Interviewer: The target is a glutathione transferase from an Alphaproteobacteria bacterium: MTTVTIFGFPQSTYVRTVRMTCEEKGVPYVLEPVEWGAPSHRARHPFLRIPAFQHDGFTLYESLAIARYVDRAFAGPPLQPQEPKEAGRMDQWISAIGDYFYQTMIRELVFPRLVAPSRGQAPDEAVIAKAVPKAEGLLAATDATLAEDAYLAGPMVTLADLYLVPILFWLSKTPEGAPLLDAAPAVSRWYAAMEQRPSFAATLPPAP

The starting binder is: WPSFLAGYTPKELIRSAKFFIEEDPEYADELKEILDKFLASGAVSEEARKDLINKLEKIIIDNGNFN

Here is the predicted structure of the unmutated complex.
């Protein structure tokens, strides 16, 4: 059996998306740390980010490319709809999560609130204050969708759900994000359902 | 927030610091100063190691390498 290897760290949201994808598919994998200055990392990821991936001599970077490869290459529950309109909904959410949710919730809220202080840096309160109403708007749009559908792209879990869970996990650890999530009832119901999946527990980041 | 570089060996820390000194001029002077302090301790000072890890993690996050 050829080993699936994911290169990254368990704190990373996109590394967690790929790990959750493997878990949902029943695919065993190894998580390997990255040395940013090593030639091997540049060879696997020319833009020096995480995750990177290897399977059966095949090297790949970009979390979505990896997640789609894992879903296509391995047996188990499908995570991508075949119907074009349903696949389009999944892709719409994945794109929006990457462009808007990550920027607002991770870079502008979680990083300045949780990461900067743990490194001895003052949180940038102005950045956080601007991010809160943006995060609220993103959650309101998400809540409207989840009021009508069990999951982001319809009745079944897709890659879109696996992209959003790791972001909301970290958001929920901030004093600003927790009340915003509590105030979004369909998101809260959906998050509680996602929390019950074995893939959630198997991929928990280290405790703060 | 848990450190992602806490498990690096001294050799890995030194190589990563030299890499970012060469590749990232904005941080080069400050990072070199921190690296020099770590090296002056014989690469064994816990305080200097912590300073080096904190600076490297900040650079990696600021550059968008950690996602």

Designer: All structures and binding effects here are a model's predictions, not measurements.

Interviewer: The first candidate changes binder Phe4 to Lys and Phe19 to Met. Phe4 rests against target Phe9 and Trp36, Phe19 against target Gly37. Where does it stand relative to the starting design, our incumbent?

Designer: Far behind in predicted binding, with no reliable placement on the target. Putting a charge between aromatic rings may be costly, but either substitution could be responsible.

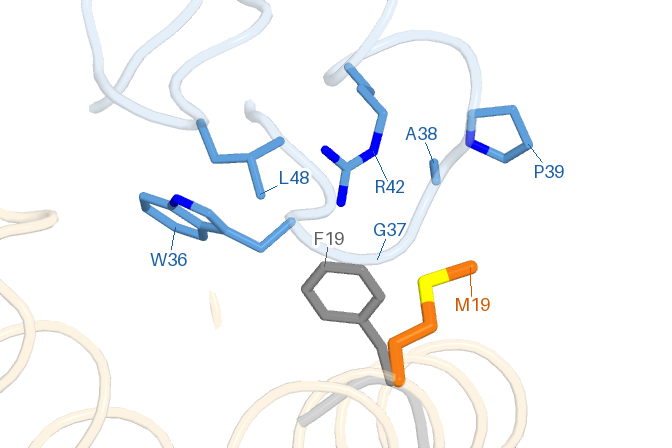
Phe19 to Met overlaid on the incumbent's pose near target Trp36, Gly37 and Leu48, with the old side chain gray, the new orange and target residues blue. Here and below, any dashes link polar atoms that lie close in one sampled model; the text follows the consensus of the predictions, so the two can differ.

Interviewer: Binder Glu57 forms a salt bridge with target Arg119. Might Glu57 to Leu bind more poorly?

Designer: No, predicted binding is similar, so the incumbent stays. Leucine meets target Val115, and that nonpolar contact may offset the lost bridge.

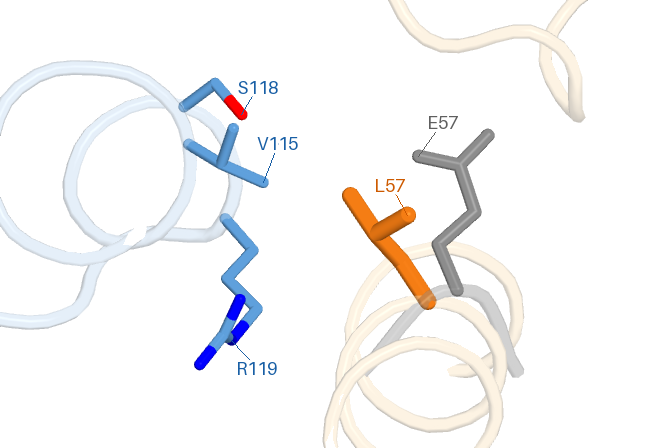
Glu57 to Leu beside target Val115 and Arg119.

Interviewer: Characterise Glu12 to Leu with Phe66 to Val. Binder Glu12 lies against the like-charged target Glu35. Phe66 contacts target Phe9, Gln11, Ser12 and Ile50, and its backbone bonds to target Tyr102.

Designer: Impaired binding is predicted. Leu12 still touches target Glu35, while Val66 keeps target Phe9 and Ile50 and adds Trp36, but loses Gln11 and Tyr102. Losing the ring may outweigh any relief of repulsion.

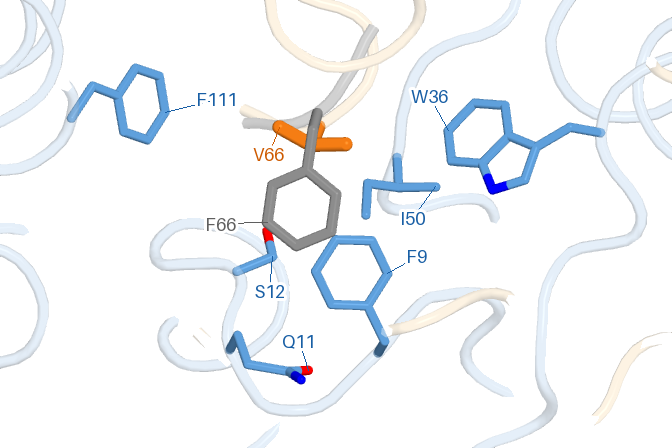
Phe66 to Val among target Phe9, Gln11, Trp36 and Ile50.

Interviewer: Gain, loss or no change from Pro2 to Ala with Arg15 to Lys? Binder Pro2 touches target Pro206 and makes backbone hydrogen bonds to target Gln11 and Arg119. Arg15 pairs with target Glu35.

Designer: No predicted change. Ala2 retains only the Gln11 bond, and Lys15 merely grazes the target. Binder Ser16 gains contact with target Trp36, possibly compensating.

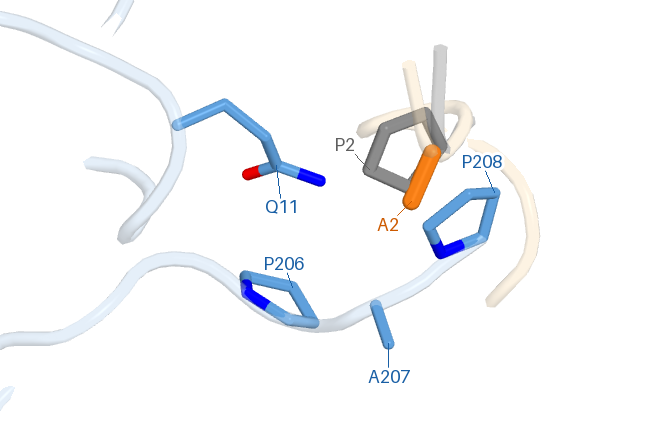
Pro2 to Ala near target Gln11 and Pro206.

Interviewer: Is Ser3 to Asp with Glu57 to Trp a better binder? Binder Ser3 bonds through its backbone to target Gln11, and Glu57 pairs with target Arg119.

Designer: No, it is predicted to be poorer. Asp3 takes over the salt bridge, and Trp57 lies against target Val115 and Arg119. However, binder residues 1 to 3 lose backbone hydrogen bonds, suggesting the pair unsettles that end.

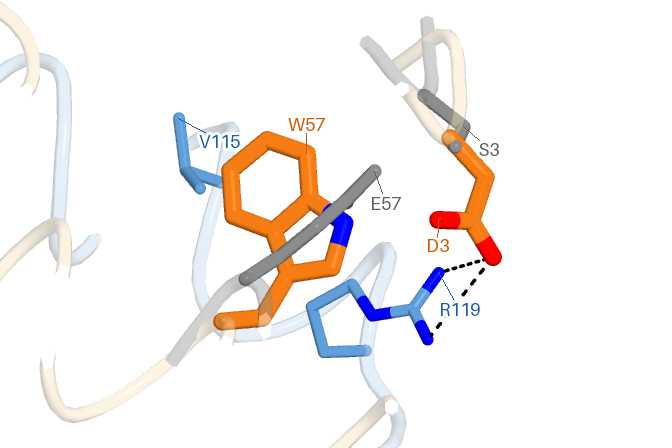
Glu57 to Trp and Ser3 to Asp near target Val115 and Arg119.

Interviewer: Does Pro2 to Glu with Lys58 to Leu outperform the incumbent? Binder Pro2 meets target Gln11, Arg119 and Pro206, while Lys58 touches target Gln121.

Designer: No, they perform alike in the model. Glu2 keeps Gln11 and Pro206, and Leu58 shifts to Arg119. Neither original side chain seems essential.

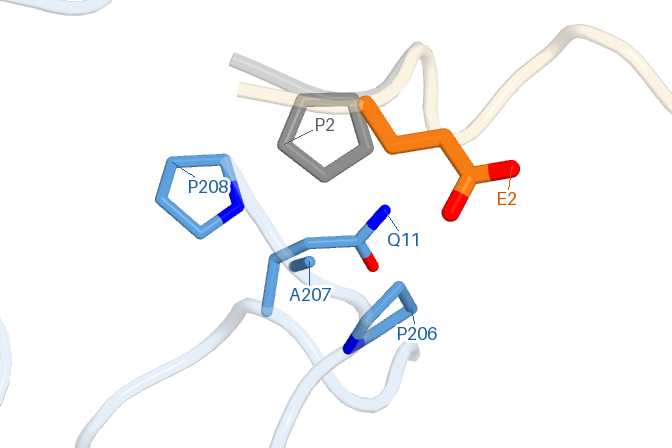
Pro2 to Glu near target Gln11 and Pro206.

Interviewer: Where does Lys58 to Gln alone stand, given that lysine's contact with target Gln121?

Designer: Level with the incumbent in predicted binding. Glutamine hydrogen-bonds to Gln121 and touches target Arg119, but binder Glu57 loses its salt bridge, so the changes may cancel.

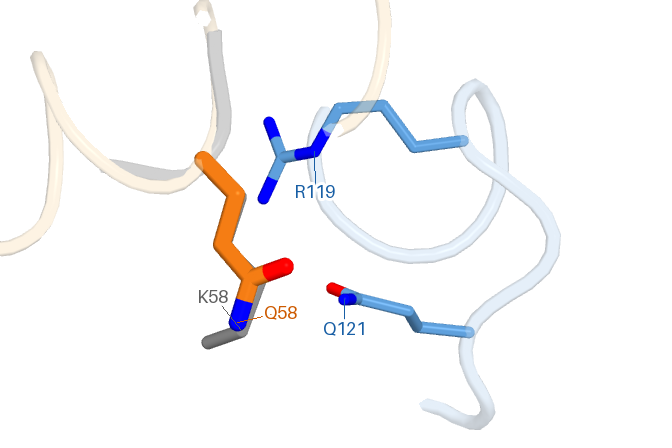
Lys58 to Gln beside target Arg119 and Gln121.

Interviewer: Might Phe66 to Val alone bind more poorly? That binder ring sits among target Phe9, Gln11, Ser12 and Ile50.

Designer: Yes, poorer binding is expected. Valine touches only target Trp36 and Ile50, and is probably too small to fill the space. This substitution could explain the earlier loss alongside Leu12.

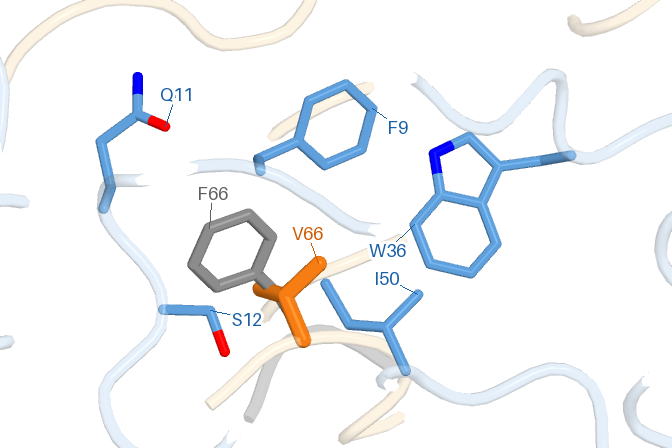
Phe66 to Val among target Phe9, Ser12, Trp36 and Ile50.

Interviewer: Characterise Trp1 to Phe with Asn67 to Asp. Binder Trp1 nestles against target Gln11, Leu114, Val115 and Trp170. Asn67 touches target Tyr14 and bonds through its backbone to target Ser12, Thr13 and Tyr14.

Designer: Improved binding is predicted, and this becomes the incumbent. Phe1 preserves the tryptophan's contacts, while Asp67 makes side-chain hydrogen bonds to target Ser12, Thr13 and Tyr102. A carboxylate suits those hydroxyl groups, though neither substitution is tested alone.

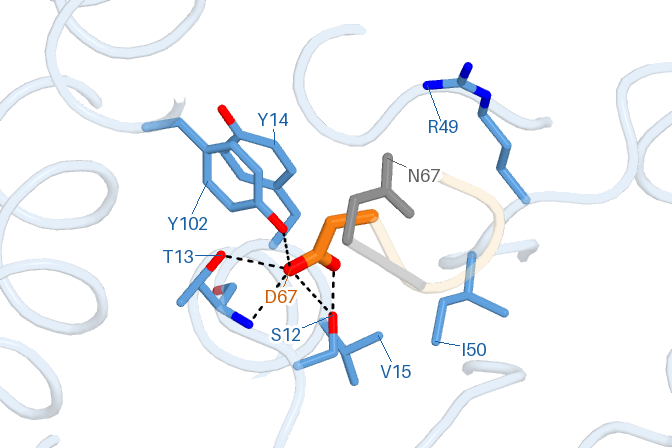
Asn67 to Asp among target Ser12, Thr13, Tyr14 and Tyr102.

Interviewer: Binder Ile60 leans on target Trp36. Gain, loss or no change from Ile60 to Glu?

Designer: A large predicted loss, with no dependable bound structure. A charged group is probably a poor replacement for hydrocarbon against that ring.

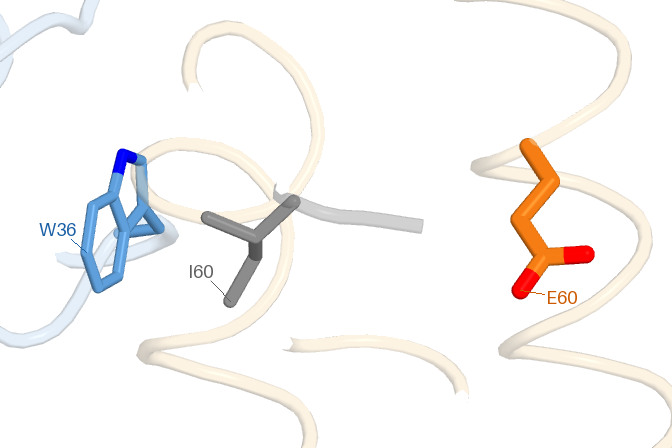
Ile60 to Glu overlaid on the incumbent's pose beside target Trp36.

Interviewer: Is Ser16 to Asn with Phe19 to Tyr a better binder? Binder Ser16 just brushes target residues 35 to 37, and Phe19 now contacts target Trp36, Gly37 and Leu48.

Designer: No, it is predicted to be much poorer, and its placement is uncertain. Both side chains grow and add polar atoms, so either might crowd this patch.

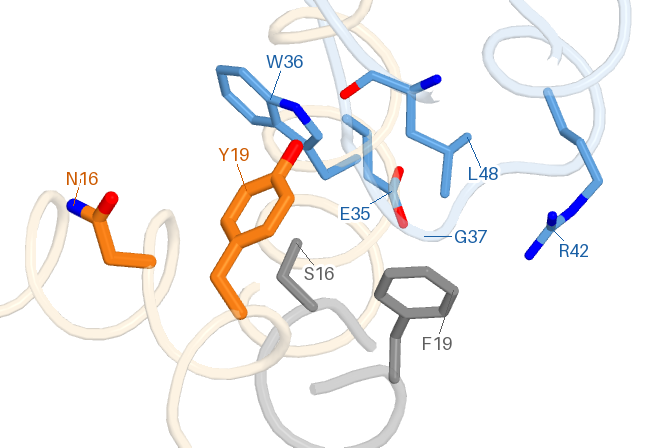
Phe19 to Tyr and Ser16 to Asn overlaid on the incumbent's pose near target Trp36, Gly37 and Leu48.

Interviewer: Does Tyr8 to His with Asp67 to Glu outperform the incumbent? Binder Tyr8 touches target Val34 and bonds to its backbone. Asp67 bonds to target Ser12, Thr13 and Tyr102.

Designer: No, it underperforms in the model. His8 keeps the bond but rests on target Phe9 instead. Glu67 gains salt bridges to target Arg49 and Arg107, yet loses the side-chain hydrogen bonds. Its extra length may spoil the fit, although His8 could contribute.

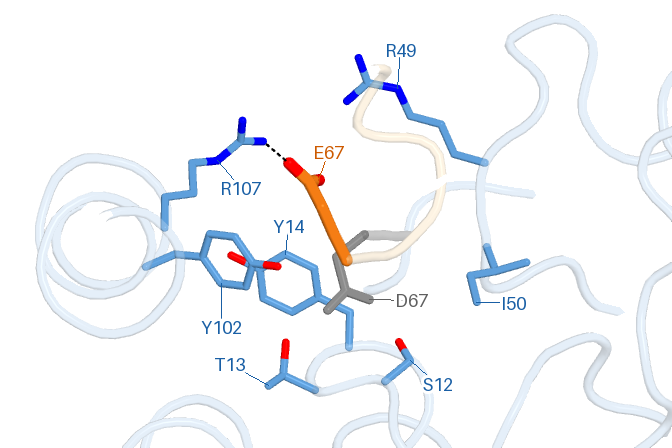
Asp67 to Glu near target Ser12, Thr13, Arg49 and Arg107.

Interviewer: Where does Pro2 to Leu with Phe20 to Leu stand? Binder Pro2 contacts target Gln11, Arg119, Trp170 and Pro206, and Phe20 contacts target Trp36.

Designer: Behind the incumbent, by prediction. Leu2 keeps only Gln11 and Pro206. Leu20 makes no lasting target contact, and binder Phe19 also loses Trp36. Since position 2 tolerates other substitutions, I suspect Leu20.

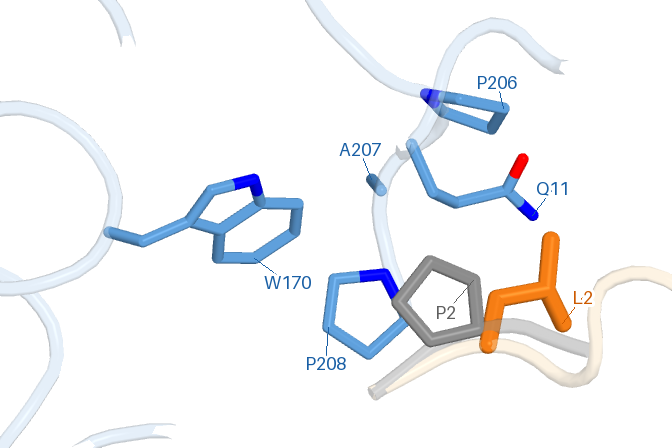
Pro2 to Leu near target Gln11, Trp170 and Pro206.

Interviewer: Might Glu12 to Ser with Phe19 to Met bind more poorly? Binder Glu12 still faces target Glu35, and Phe19 touches target Trp36, Gly37 and Leu48.

Designer: No, it is expected to bind better, and both substitutions carry forward. Binder Ser12 hydrogen-bonds to Glu35, plausibly turning repulsion into attraction, while Met19 keeps the ring's partners. The credit cannot be divided, but this makes Lys4 the likelier problem in the first candidate.

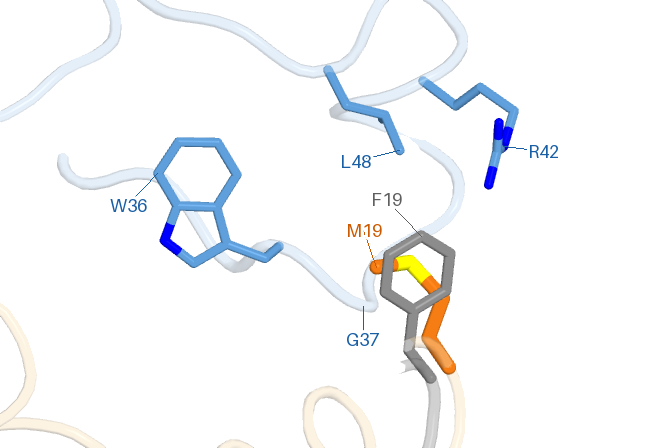
Phe19 to Met near target Trp36, Gly37 and Leu48.

Interviewer: Characterise Phe4 to Trp with Glu57 to Pro. Binder Phe4 rests on target Phe9, and Glu57 pairs with target Arg119.

Designer: Severely impaired binding is predicted, with no trustworthy placement. Proline may disrupt the binder's third helix, or tryptophan may be too bulky.

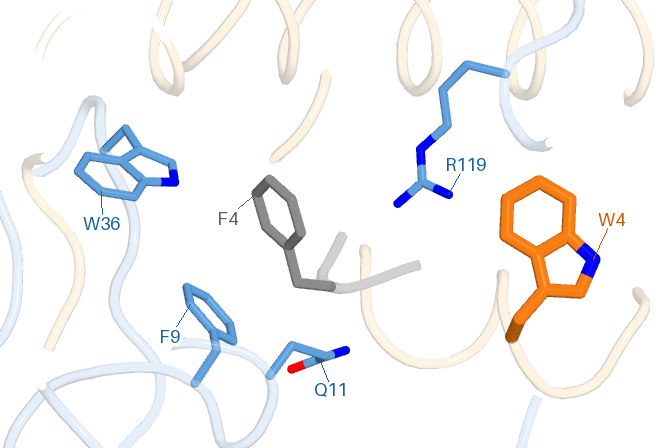
Phe4 to Trp overlaid on the incumbent's pose near target Phe9 and Trp36.

Interviewer: Gain, loss or no change from Glu57 to Leu with Ile61 to Thr? Binder Glu57 has its bridge to target Arg119, and Ile61 touches target Phe111.

Designer: A large predicted loss, and the model cannot place it reliably. Leu57 was neutral in the starting design, which points toward the smaller, more polar Thr61 failing to cover Phe111.

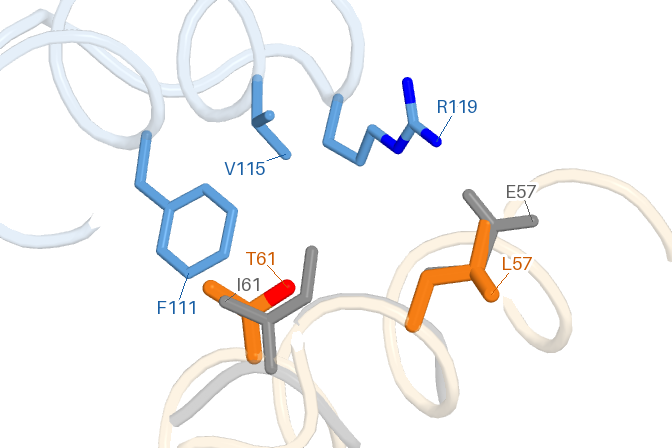
Glu57 to Leu and Ile61 to Thr overlaid on the incumbent's pose near target Phe111, Val115 and Arg119.

Interviewer: Is Asn65 to Leu a better binder? Binder Asn65 touches target Trp36 and bonds to the backbones of target Leu48 and Ile50.

Designer: Yes, it is predicted to be better and becomes the incumbent. Leucine gives up the Leu48 hydrogen bond, keeps the backbone bond to Ile50, and fits against both Trp36 and Leu48. Hydrocarbon apparently suits these nonpolar neighbours better than an amide.

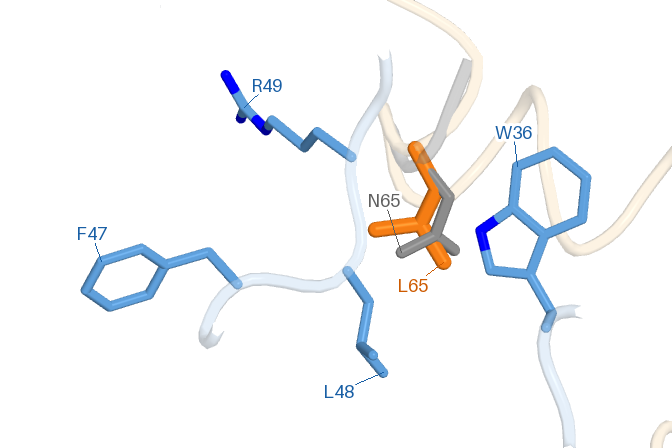
Asn65 to Leu beside target Trp36 and Leu48.

Interviewer: Which design is best overall?

Designer: That one, carrying Trp1 to Phe, Glu12 to Ser, Phe19 to Met, Asn65 to Leu and Asp in place of Asn67. Its predicted binding is far better than the start's, with a confidently modelled interface: FPSFLAGYTPKSLIRSAKMFIEEDPEYADELKEILDKFLASGAVSEEARKDLINKLEKIIIDNGLFD

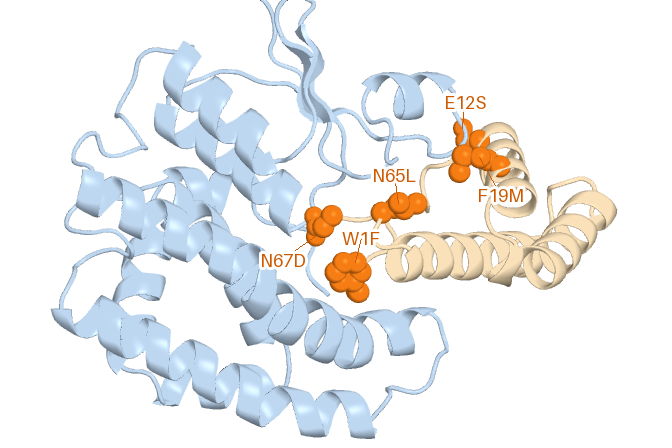
The final complex, target pale blue and binder pale orange, with side chains that differ from the start as orange spheres.

Interviewer: What does this target want from a binder?

Designer: The predictions favor nonpolar side chains around target Trp36, supplied by binder Phe4, Met19, Phe20, Ile60 and Leu65. They also favor an aromatic at binder position 1 near target Trp170, Ile61 against target Phe111, and a ring at 66 between target Phe9 and Ile50. Among polar contacts, they favor a short acid at binder position 67 for target Ser12, Thr13 and Tyr102, and a neutral hydrogen-bond donor at 12 facing target Glu35.

Binder positions 2 and 58 look more forgiving, and the salt bridge at 57 seems replaceable. The clearest things to avoid are a charge at 60 and a small side chain at 66. Paired substitutions also caution against charge or extra bulk at 4, larger polar residues at 16 and 19, shrinking 20 or 61, and proline within the third helix.